A methionine at the very beginning of the target chain offered the binder a flexible, nonpolar side chain, lying beside an exposed strand edge with backbone groups free to form hydrogen bonds. The target was a bacterial UDP-3-O-(3-hydroxymyristoyl)glucosamine N-acyltransferase, an enzyme of lipid A synthesis, and the binder was a 68-residue miniprotein. Nothing was tested at the bench, and all structures and changes in binding described here were computed.

Target sequence: MILEDDVEIGANTTIDRSRFKSTIIRKGAKIDNLVQIAHNVEIGEHNAIAAQTGIAGSAKTGKHVMLGGQVGILGHVELDNHVRIATRGGASKYLKAGEYRGSPAIPIADYNRQEVHVRKLKDYIARIKELEKKLDELQAQ

Starting binder sequence: DDDRLRLVLGIRPVRPDGSPPPPGGRSPVRYATAQLERNGRVVEDVSRILYTREEYRRFREYVSRLMQ

Folding the sequences together gives this model.
């Protein structure tokens, strides 16, 4: 295991052994309480990782990554520099720089648009029924 | 036969007397804890206040050796 300078690690954070490759926590990483770091993980410089996040084996984060609380990073996943994942988000594949929410993570603009439509689903259903009624009326003699 | 190793690790800023720093304050002094579990049993359990960069460097080397 390699632990670089200016690292802070909260209470009860656990790190599993890296038999063949080191688990590496790079300079300036701030890791909160109750974080699980599996084997062969690399935590990039100046990462901020909030409490109860879990990082599975062989995952890697770039520089300036921010993980909210209760985030899950699957094994062998790589996060590019400047990835931000909101609380309870998850990453199941490579993520390029950007902001993410959800499980699996998607660009925040896409998630917000999706949420707007979910809120309107009842209205959409009502409109569909109205249009079907109008269609039936037009098809009648 | 490889043993299962798990390190429970903490490194946080403290005042030189071990008390928490002021809210939003930074401190060069660190309270460091390391508990090594081997096959589910605690075999190392240390806590230290690290006053200097050299002490912090030595603690990092110690932790690295524990996990070998």
């Amino acid at each position: 295991m390699i632990l670089e300078d200016d690292v802070e690690i909260g209470a009860n954070t656990t790190i599993d052994r890296s038999r063949f490759k080191s688990t590496i926590i790079r300079k300036g990483a701030k890791i909160d309480n109750l974080v699980q770091i599996a084997h062969n993980v690399e935590i990039g410089e100046h990462n901020a990782i909030a409490a109860q996040t879990g990082i599975a084996g062989s995952a890697k984060t770039g520089k300036h990554v921010m993980l909210g609380g209760q985030v899950g990073i699957l094994g062998h996943v790589e996060l590019d520099n400047h990835v931000r994942i909101a609380t309870r988000g998850g990453a199941s594949k490579y993520l390029k720089a950007g902001e993410y929410r959800g499980s699996p993570a998607i660009p925040i603009a896409d998630y917000n648009r999706q949420e707007v439509h979910v809120r309107k689903l009842k209205d959409y259903i009502a409109r569909i029924k109205e249009l079907e009624k109008k269609l039936d009326e037009l098809q009648a003699q | 036969d490889d043993d299962r190793l798990r390190l429970v690790l903490g490194i946080r800023p403290v005042r030189p007397d071990g008390s928490p720093p002021p809210p939003g304050g930074r401190s060069p002094v660190r309270y460091a804890t390391a508990q090594l579990e081997r096959n589910g049993r605690v075999v190392e359990d240390v806590s230290r206040i690290l006053y200097t960069r050299e002490e912090y460097r030595r603690f990092r080397e110690y932790v690295s050796r524990l996990m070998q």

The binder's first strand ran along the target, pairing its Leu5, Leu7, Leu9 and Ile11 with the backbone of target Arg17, Ile15, Thr13 and Ile9, respectively. Its helix covered target Met1 and the loop that follows. Each variant was made from, and compared with, the best design so far, called the reference.

The replacement V8Q altered a binder strand residue that lay against target Asn12 and Thr14. Predicted affinity was essentially unchanged, and the starting design remained the reference. The variant could not be placed on the target with confidence, so what the longer, polar glutamine touched was unknown.

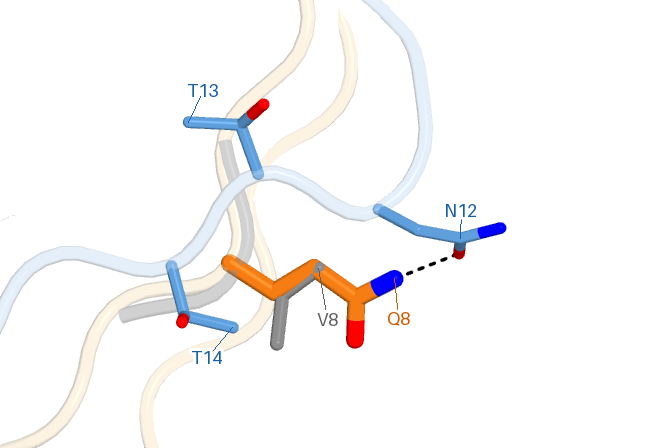
V8Q beside target Asn12, Thr13 and Thr14, with the old side chain in gray, the new one in orange and target residues in blue. Only one of the repeated predictions is pictured each time, with dashes for its possible hydrogen bonds; the text counts only contacts that most of the models share.

In L7E/Y56W, the outgoing leucine had touched target Met1 and paired with Ile15, while the helix tyrosine had hydrogen-bonded to the backbone of target Glu4 and Val7 and rested on Asp5. The pair was predicted to diminish binding and was dropped. No reliable pose emerged. A charge beside the methionine may have been costly, although the bulky tryptophan could also have contributed.

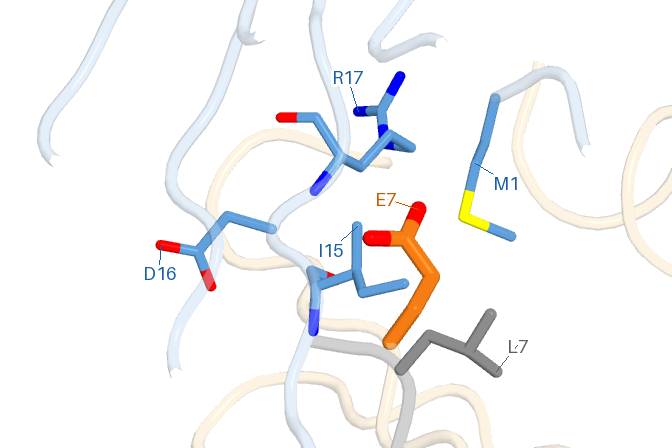
L7E with target Met1, Ile15, Asp16 and Arg17.

L7V changed the same leucine alone, again at its contact with target Met1 and Ile15. Predicted affinity held steady, and the reference stood. Valine preserved both the packing and the backbone bond, suggesting that a smaller aliphatic residue, well suited to strands, was sufficient here.

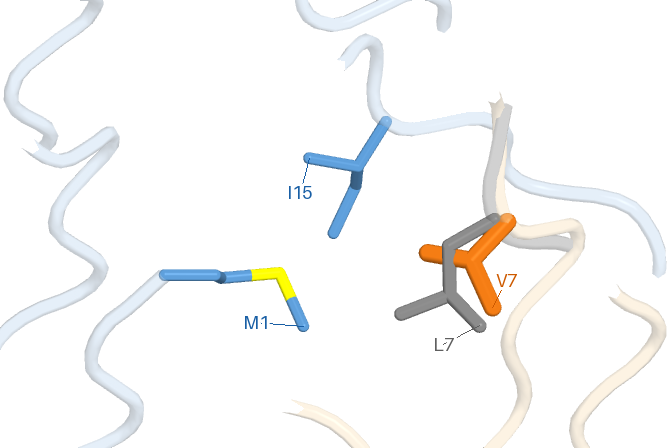
L7V with target Met1 and Ile15.

L7R/G10E combined another replacement of that leucine with one of binder Gly10, which only grazed target Ile9 and Gly10. This variant was expected to be a weaker binder and was set aside. Its placement was uncertain. Arginine, like glutamate before it, would bring a charge to a nonpolar contact, but its effect could not be separated from that of the new Glu10.

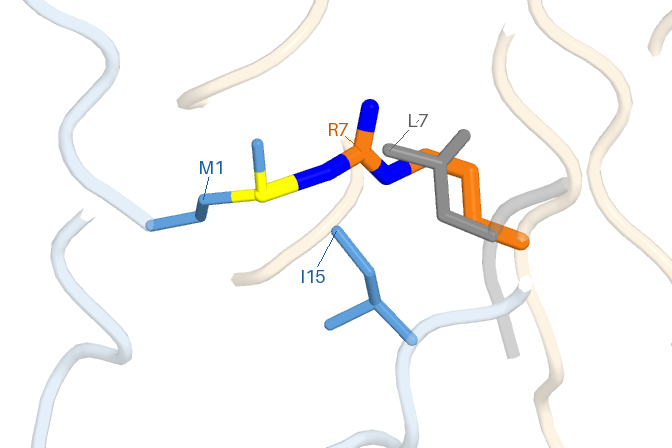
L7R with target Met1 and Ile15.

Two strand leucines changed in L5Q/L9F. Binder Leu5 had paired with and leaned on target Arg17, and Leu9 had paired with Thr13 while packing against Ile9 and Ile15. Predicted affinity decreased, so both leucines stayed. Without a dependable pose, lost nonpolar contact at position 5 and crowding by the ring at position 9 were equally plausible explanations.

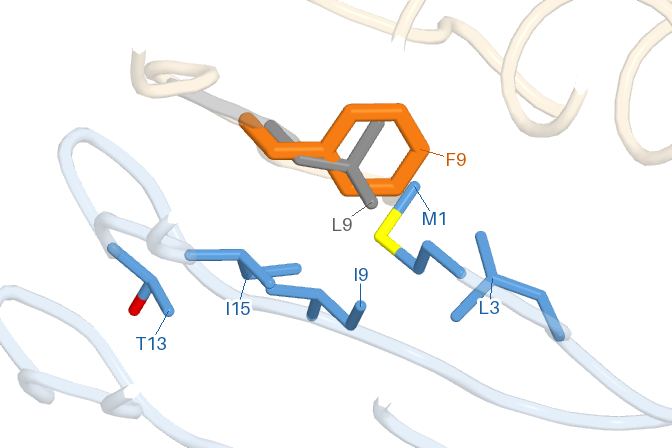
L9F among target Met1, Leu3, Ile9, Thr13 and Ile15.

P21V/I49L/Y56R replaced a loop proline and a third-strand isoleucine, neither in steady contact with the target, along with the tyrosine that reached target Glu4, Asp5 and Val7. No appreciable change in binding was predicted, and the variant was not retained. None of the new residues held a lasting contact, even though arginine could in principle pair with the acidic loop. The tyrosine's interactions therefore appeared dispensable, at least in this combination.

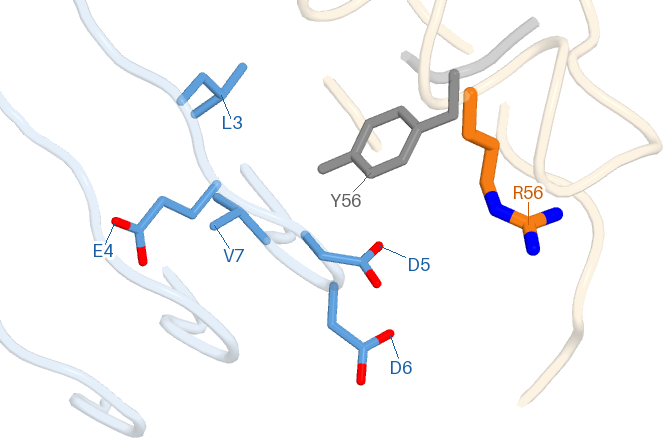
Y56R beside target Leu3, Glu4, Asp5, Asp6 and Val7.

L5F/I11N/R30Y involved the leucine on target Arg17, the isoleucine that paired with target Ile9 and touched Leu3 and Ile9, and a second-strand arginine that formed salt bridges with target Asp6 and Glu8. Together they were predicted to diminish binding and were discarded. The complex could not be modelled confidently. Giving up both aliphatic packing and charge pairing might explain the decline, but no single replacement could be blamed.

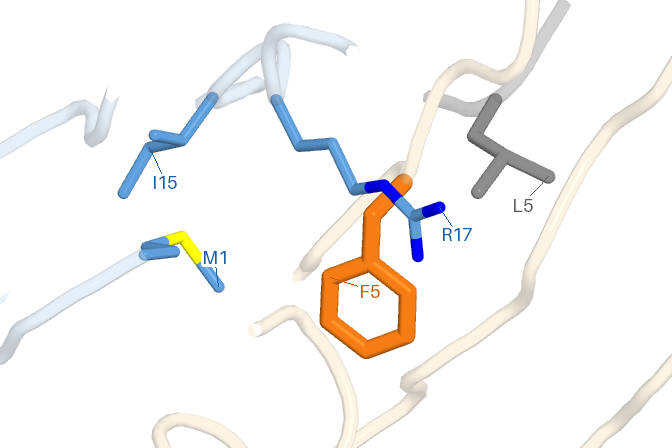
L5F with target Met1, Ile15 and Arg17.

In L5I/V63L, the leucine against target Arg17 changed together with a helix valine that touched target Met1. Predicted affinity increased, and this variant became the reference. Ile5 kept the backbone bond and packing with Arg17, and Leu63 still met Met1. Since the partners were the same, the gain may have come from isoleucine's preference for strands, from leucine's longer reach and preference for helices, or from both.

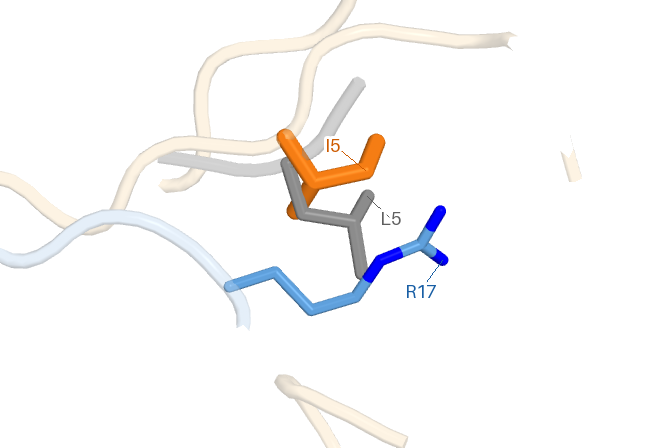
L5I against target Arg17.

G10M added a side chain where the binder's glycine had scarcely reached target Ile9 and Gly10. The replacement was predicted to boost binding and was carried forward. Methionine lay across target Gly10 and Ala11, whose small size probably left room for a flexible nonpolar chain. Removing a glycine may also have steadied the strand.

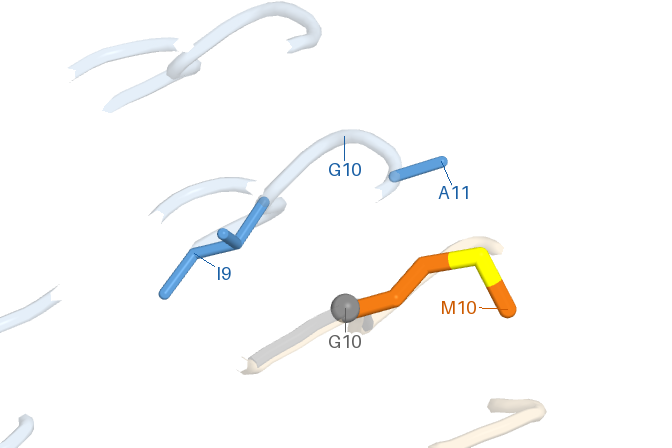
G10M with target Ile9, Gly10 and Ala11.

I5E/R12A/R60K replaced the isoleucine on target Arg17, a strand arginine that brushed target Ile9, Gly10 and Asn33, and the helix residue Arg60. In the reference, Arg60 packed against target Leu3, hydrogen-bonded to its backbone and formed a salt bridge with Asp5. Predicted affinity decreased sharply, and the variant was rejected. No trustworthy pose was obtained. Lysine keeps the charge but lacks arginine's broad hydrogen-bonding group, and glutamate is a poorer strand former than isoleucine, so several losses may have coincided.

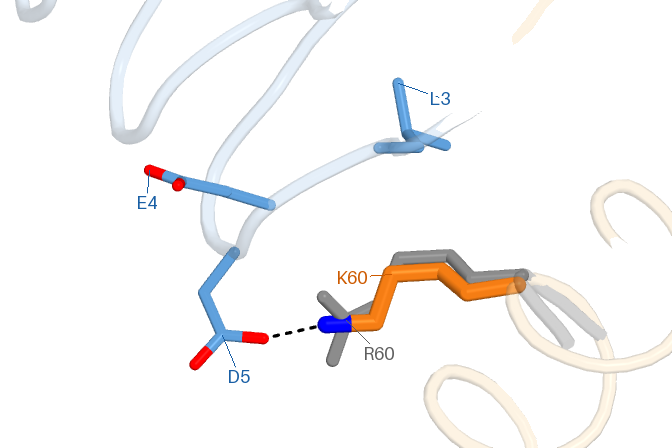
R60K beside target Leu3, Glu4 and Asp5.

R6T/M67D changed a strand arginine then resting on target Thr14 and a helix methionine packed against target Met1, Ile15 and Arg17. The result was expected to be a weaker binder and was not kept. Thr6 still touched Thr14 and hydrogen-bonded to target Asp16. Asp67 bonded to the backbone of Met1, made a backbone hydrogen bond with Arg17 and still leaned on that arginine, but no longer packed on Met1 or Ile15. The new polar bonds perhaps failed to repay the lost nonpolar cover.

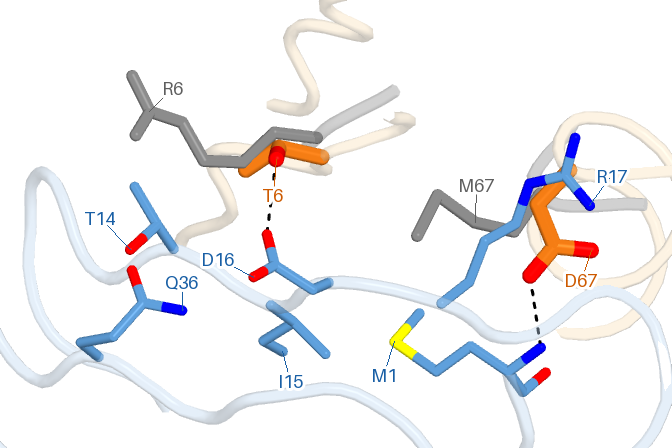
M67D and R6T with target Met1, Thr14, Ile15, Asp16, Arg17 and Gln36.

V8N/S19T paired a replacement of the valine on target Asn12 and Thr14 with one of a loop serine that had no steady contact. Predicted affinity increased, making this the new reference. Asn8 retained the packing and added a hydrogen bond to target Asn12, while binder Arg6 regained a salt bridge with target Asp16. Thr19 made no stable contact. A short amide may have fitted this polar surface better than the longer glutamine tried earlier, although asparagine was not tested alone.

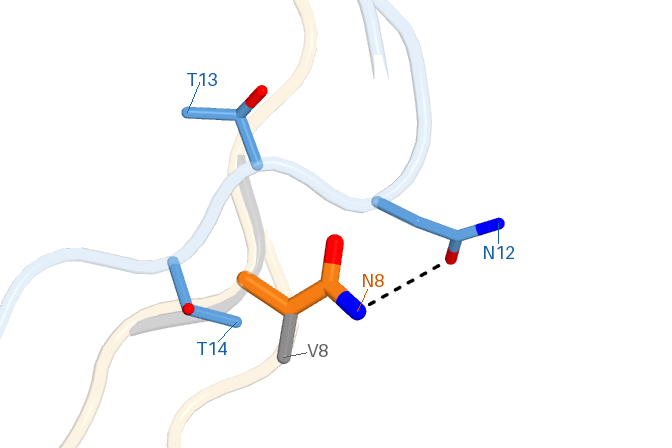
V8N with target Asn12, Thr13 and Thr14.

L9I/M10Y/I11L altered consecutive strand residues. Leu9 had packed on target Ile9 and paired with Thr13, Met10 had covered target Gly10 and Ala11, and Ile11 had paired with target Ile9. The set was predicted to diminish binding greatly and was abandoned. Those local contacts survived, with extra packing on target Ile15 and Ile9 and a new salt bridge from binder Arg12 to target Glu8. However, binder Asp1 and Asp2 lost their salt bridges to target Arg17 and Arg19, and Asn8 lost its bond to target Asn12. The reshaped side chains may have shifted the strand enough to disturb interactions farther along it.

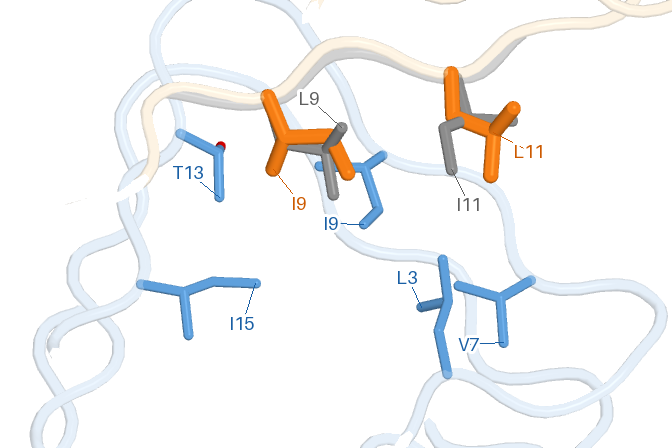
L9I and L11 of the I11L replacement among target Leu3, Val7, Ile9, Thr13 and Ile15.

R53Q removed the charge from a helix arginine that had initially bridged to target Asp5 but by now hardly reached it. Predicted affinity stayed about level, and the reference was retained. Glutamine made the same glancing contact, consistent with a peripheral position.

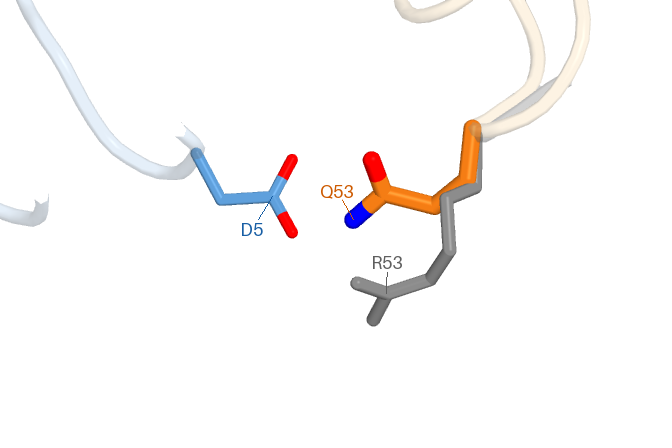
R53Q near target Asp5.

In D1E/R12M, the binder's terminal aspartate had formed a salt bridge with target Arg17 and a backbone hydrogen bond with Arg19, whereas Arg12 had only skimmed target Ile9. The variant was expected to be a much weaker binder and was not pursued. Glu1 held no steady contact, and binder Asp3 lost its backbone bond to Arg17, although binder Leu9 and Ile11 gained packing on target Ile15 and Ile9, respectively. Met12 remained marginal. Release of the binder's terminus was a plausible cause, implying that charge alone was insufficient, but a role for position 12 could not be excluded.

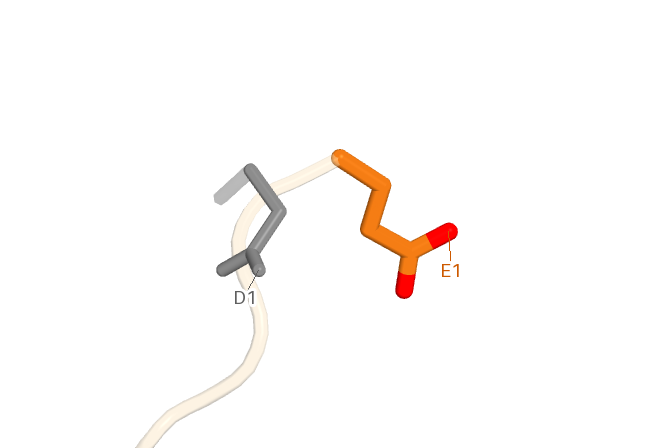
D1E, with the old binder laid onto the new pose and no target residue close enough to draw.

P21L/E37L/E54A replaced residues in a loop, the second strand and the helix, none of which contacted the target steadily. The combination was predicted to boost binding and became the reference. The new side chains also lacked steady contacts. Elsewhere, binder Ile11 gained packing on target Ile9, and Asp2 lost its salt bridge to target Arg19. These shifts did not clearly explain the gain, which may have arisen within the binder's own fold.

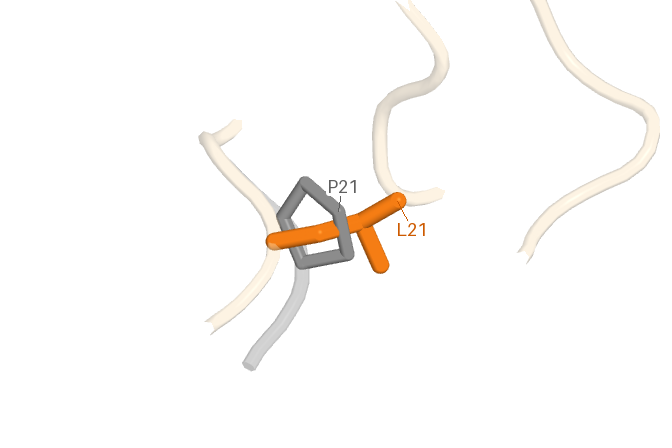
P21L, with no target residue near enough to be shown.

R15N/I49Q changed a loop arginine and the third-strand isoleucine, both without lasting target contacts. Predicted affinity was little affected, and neither replacement was adopted. The two amides likewise made no consistent contact, as might be expected away from the interface.

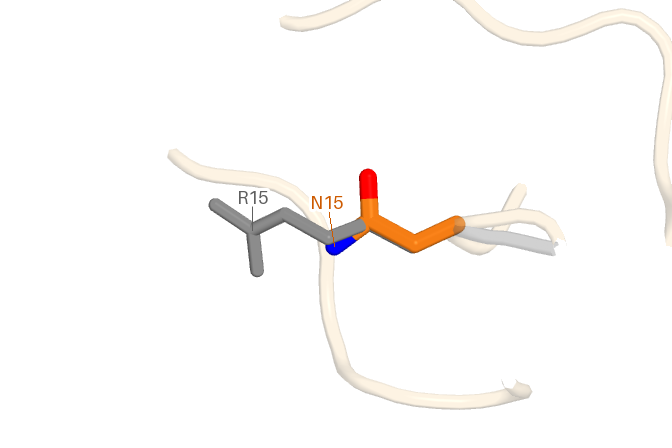
R15N, with no target residue within drawing range.

I5N replaced only the isoleucine that paired with and packed against target Arg17. Predicted affinity decreased steeply, and isoleucine was kept. Asparagine maintained both local contacts, yet binder Asp1 lost its links to target Arg17 and Arg19, and Asp3 lost its backbone bond to Arg17. A branched aliphatic residue here probably helped hold the preceding acidic segment in place.

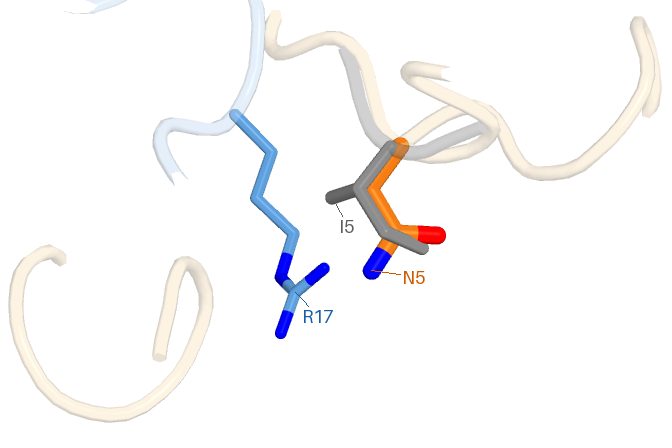
I5N against target Arg17.

L7Y/L9N/Q68D replaced the leucine at target Met1 and Ile15, the leucine at target Ile9 and Thr13, and the terminal glutamine, which just reached target Arg17. This variant was expected to be a far weaker binder and was left behind. It yielded no credible pose. A large ring and a small polar group may both have matched the target's nonpolar patch poorly, though their effects were not separated.

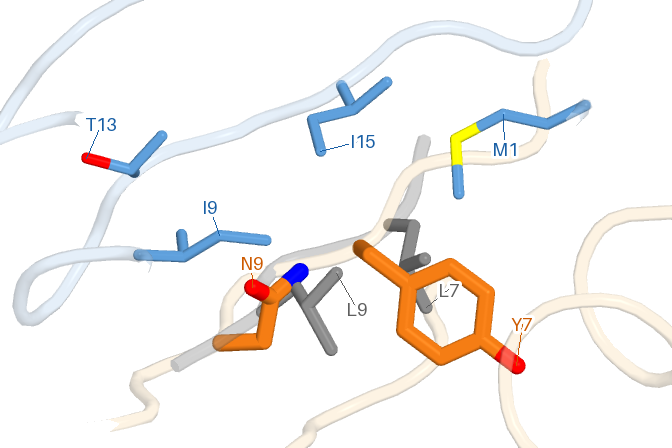
L9N and L7Y with target Met1, Ile9, Thr13 and Ile15.

The best design overall was the reference established by P21L/E37L/E54A, which also carried L5I/V63L, G10M and V8N/S19T. It was expected to be a much stronger binder than the starting design, and its interface was modelled with confidence.

Final binder sequence: DDDRIRLNLMIRPVRPDGTPLPPGGRSPVRYATAQLLRNGRVVEDVSRILYTRAEYRRFREYLSRLMQ

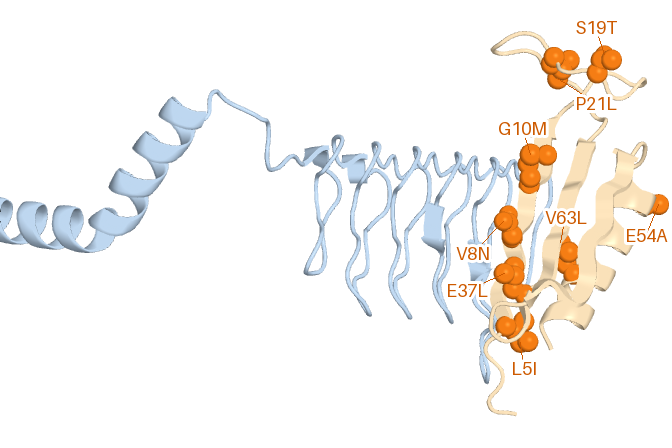
The whole final complex, with the target in pale blue, the binder in pale orange and side chains that differ from the start as orange spheres.

For this target, the predictions favored a binder strand paired with the backbone of target Arg17, Ile15, Thr13 and Ile9, carrying aliphatic side chains at binder positions 5, 7, 9 and 11. Isoleucine suited position 5, leucine or valine suited position 7, and Leu9 and Ile11 were best left as they were. Between them, the preferred residues were Arg6 for target Asp16, the short amide of Asn8 for target Asn12, and the flexible Met10 over target Gly10 and Ala11. On the helix, the predictions favored nonpolar Leu63 and Met67 around target Met1, with Arg60 addressing target Leu3 and Asp5. Binder Asp1 and Asp3 secured the end of the strand at target Arg17, and the loss of contacts there repeatedly accompanied large predicted declines.

The predictions argued against charged, polar or aromatic residues at the strand's aliphatic positions and against an acid at position 67, although among these only Asn5 was examined in isolation. Binder positions 15, 49, 53 and 56 appeared more forgiving. Added contacts were not sufficient in themselves, and the modelled affinity was highest when the nonpolar patch stayed covered and the strand remained anchored at both ends.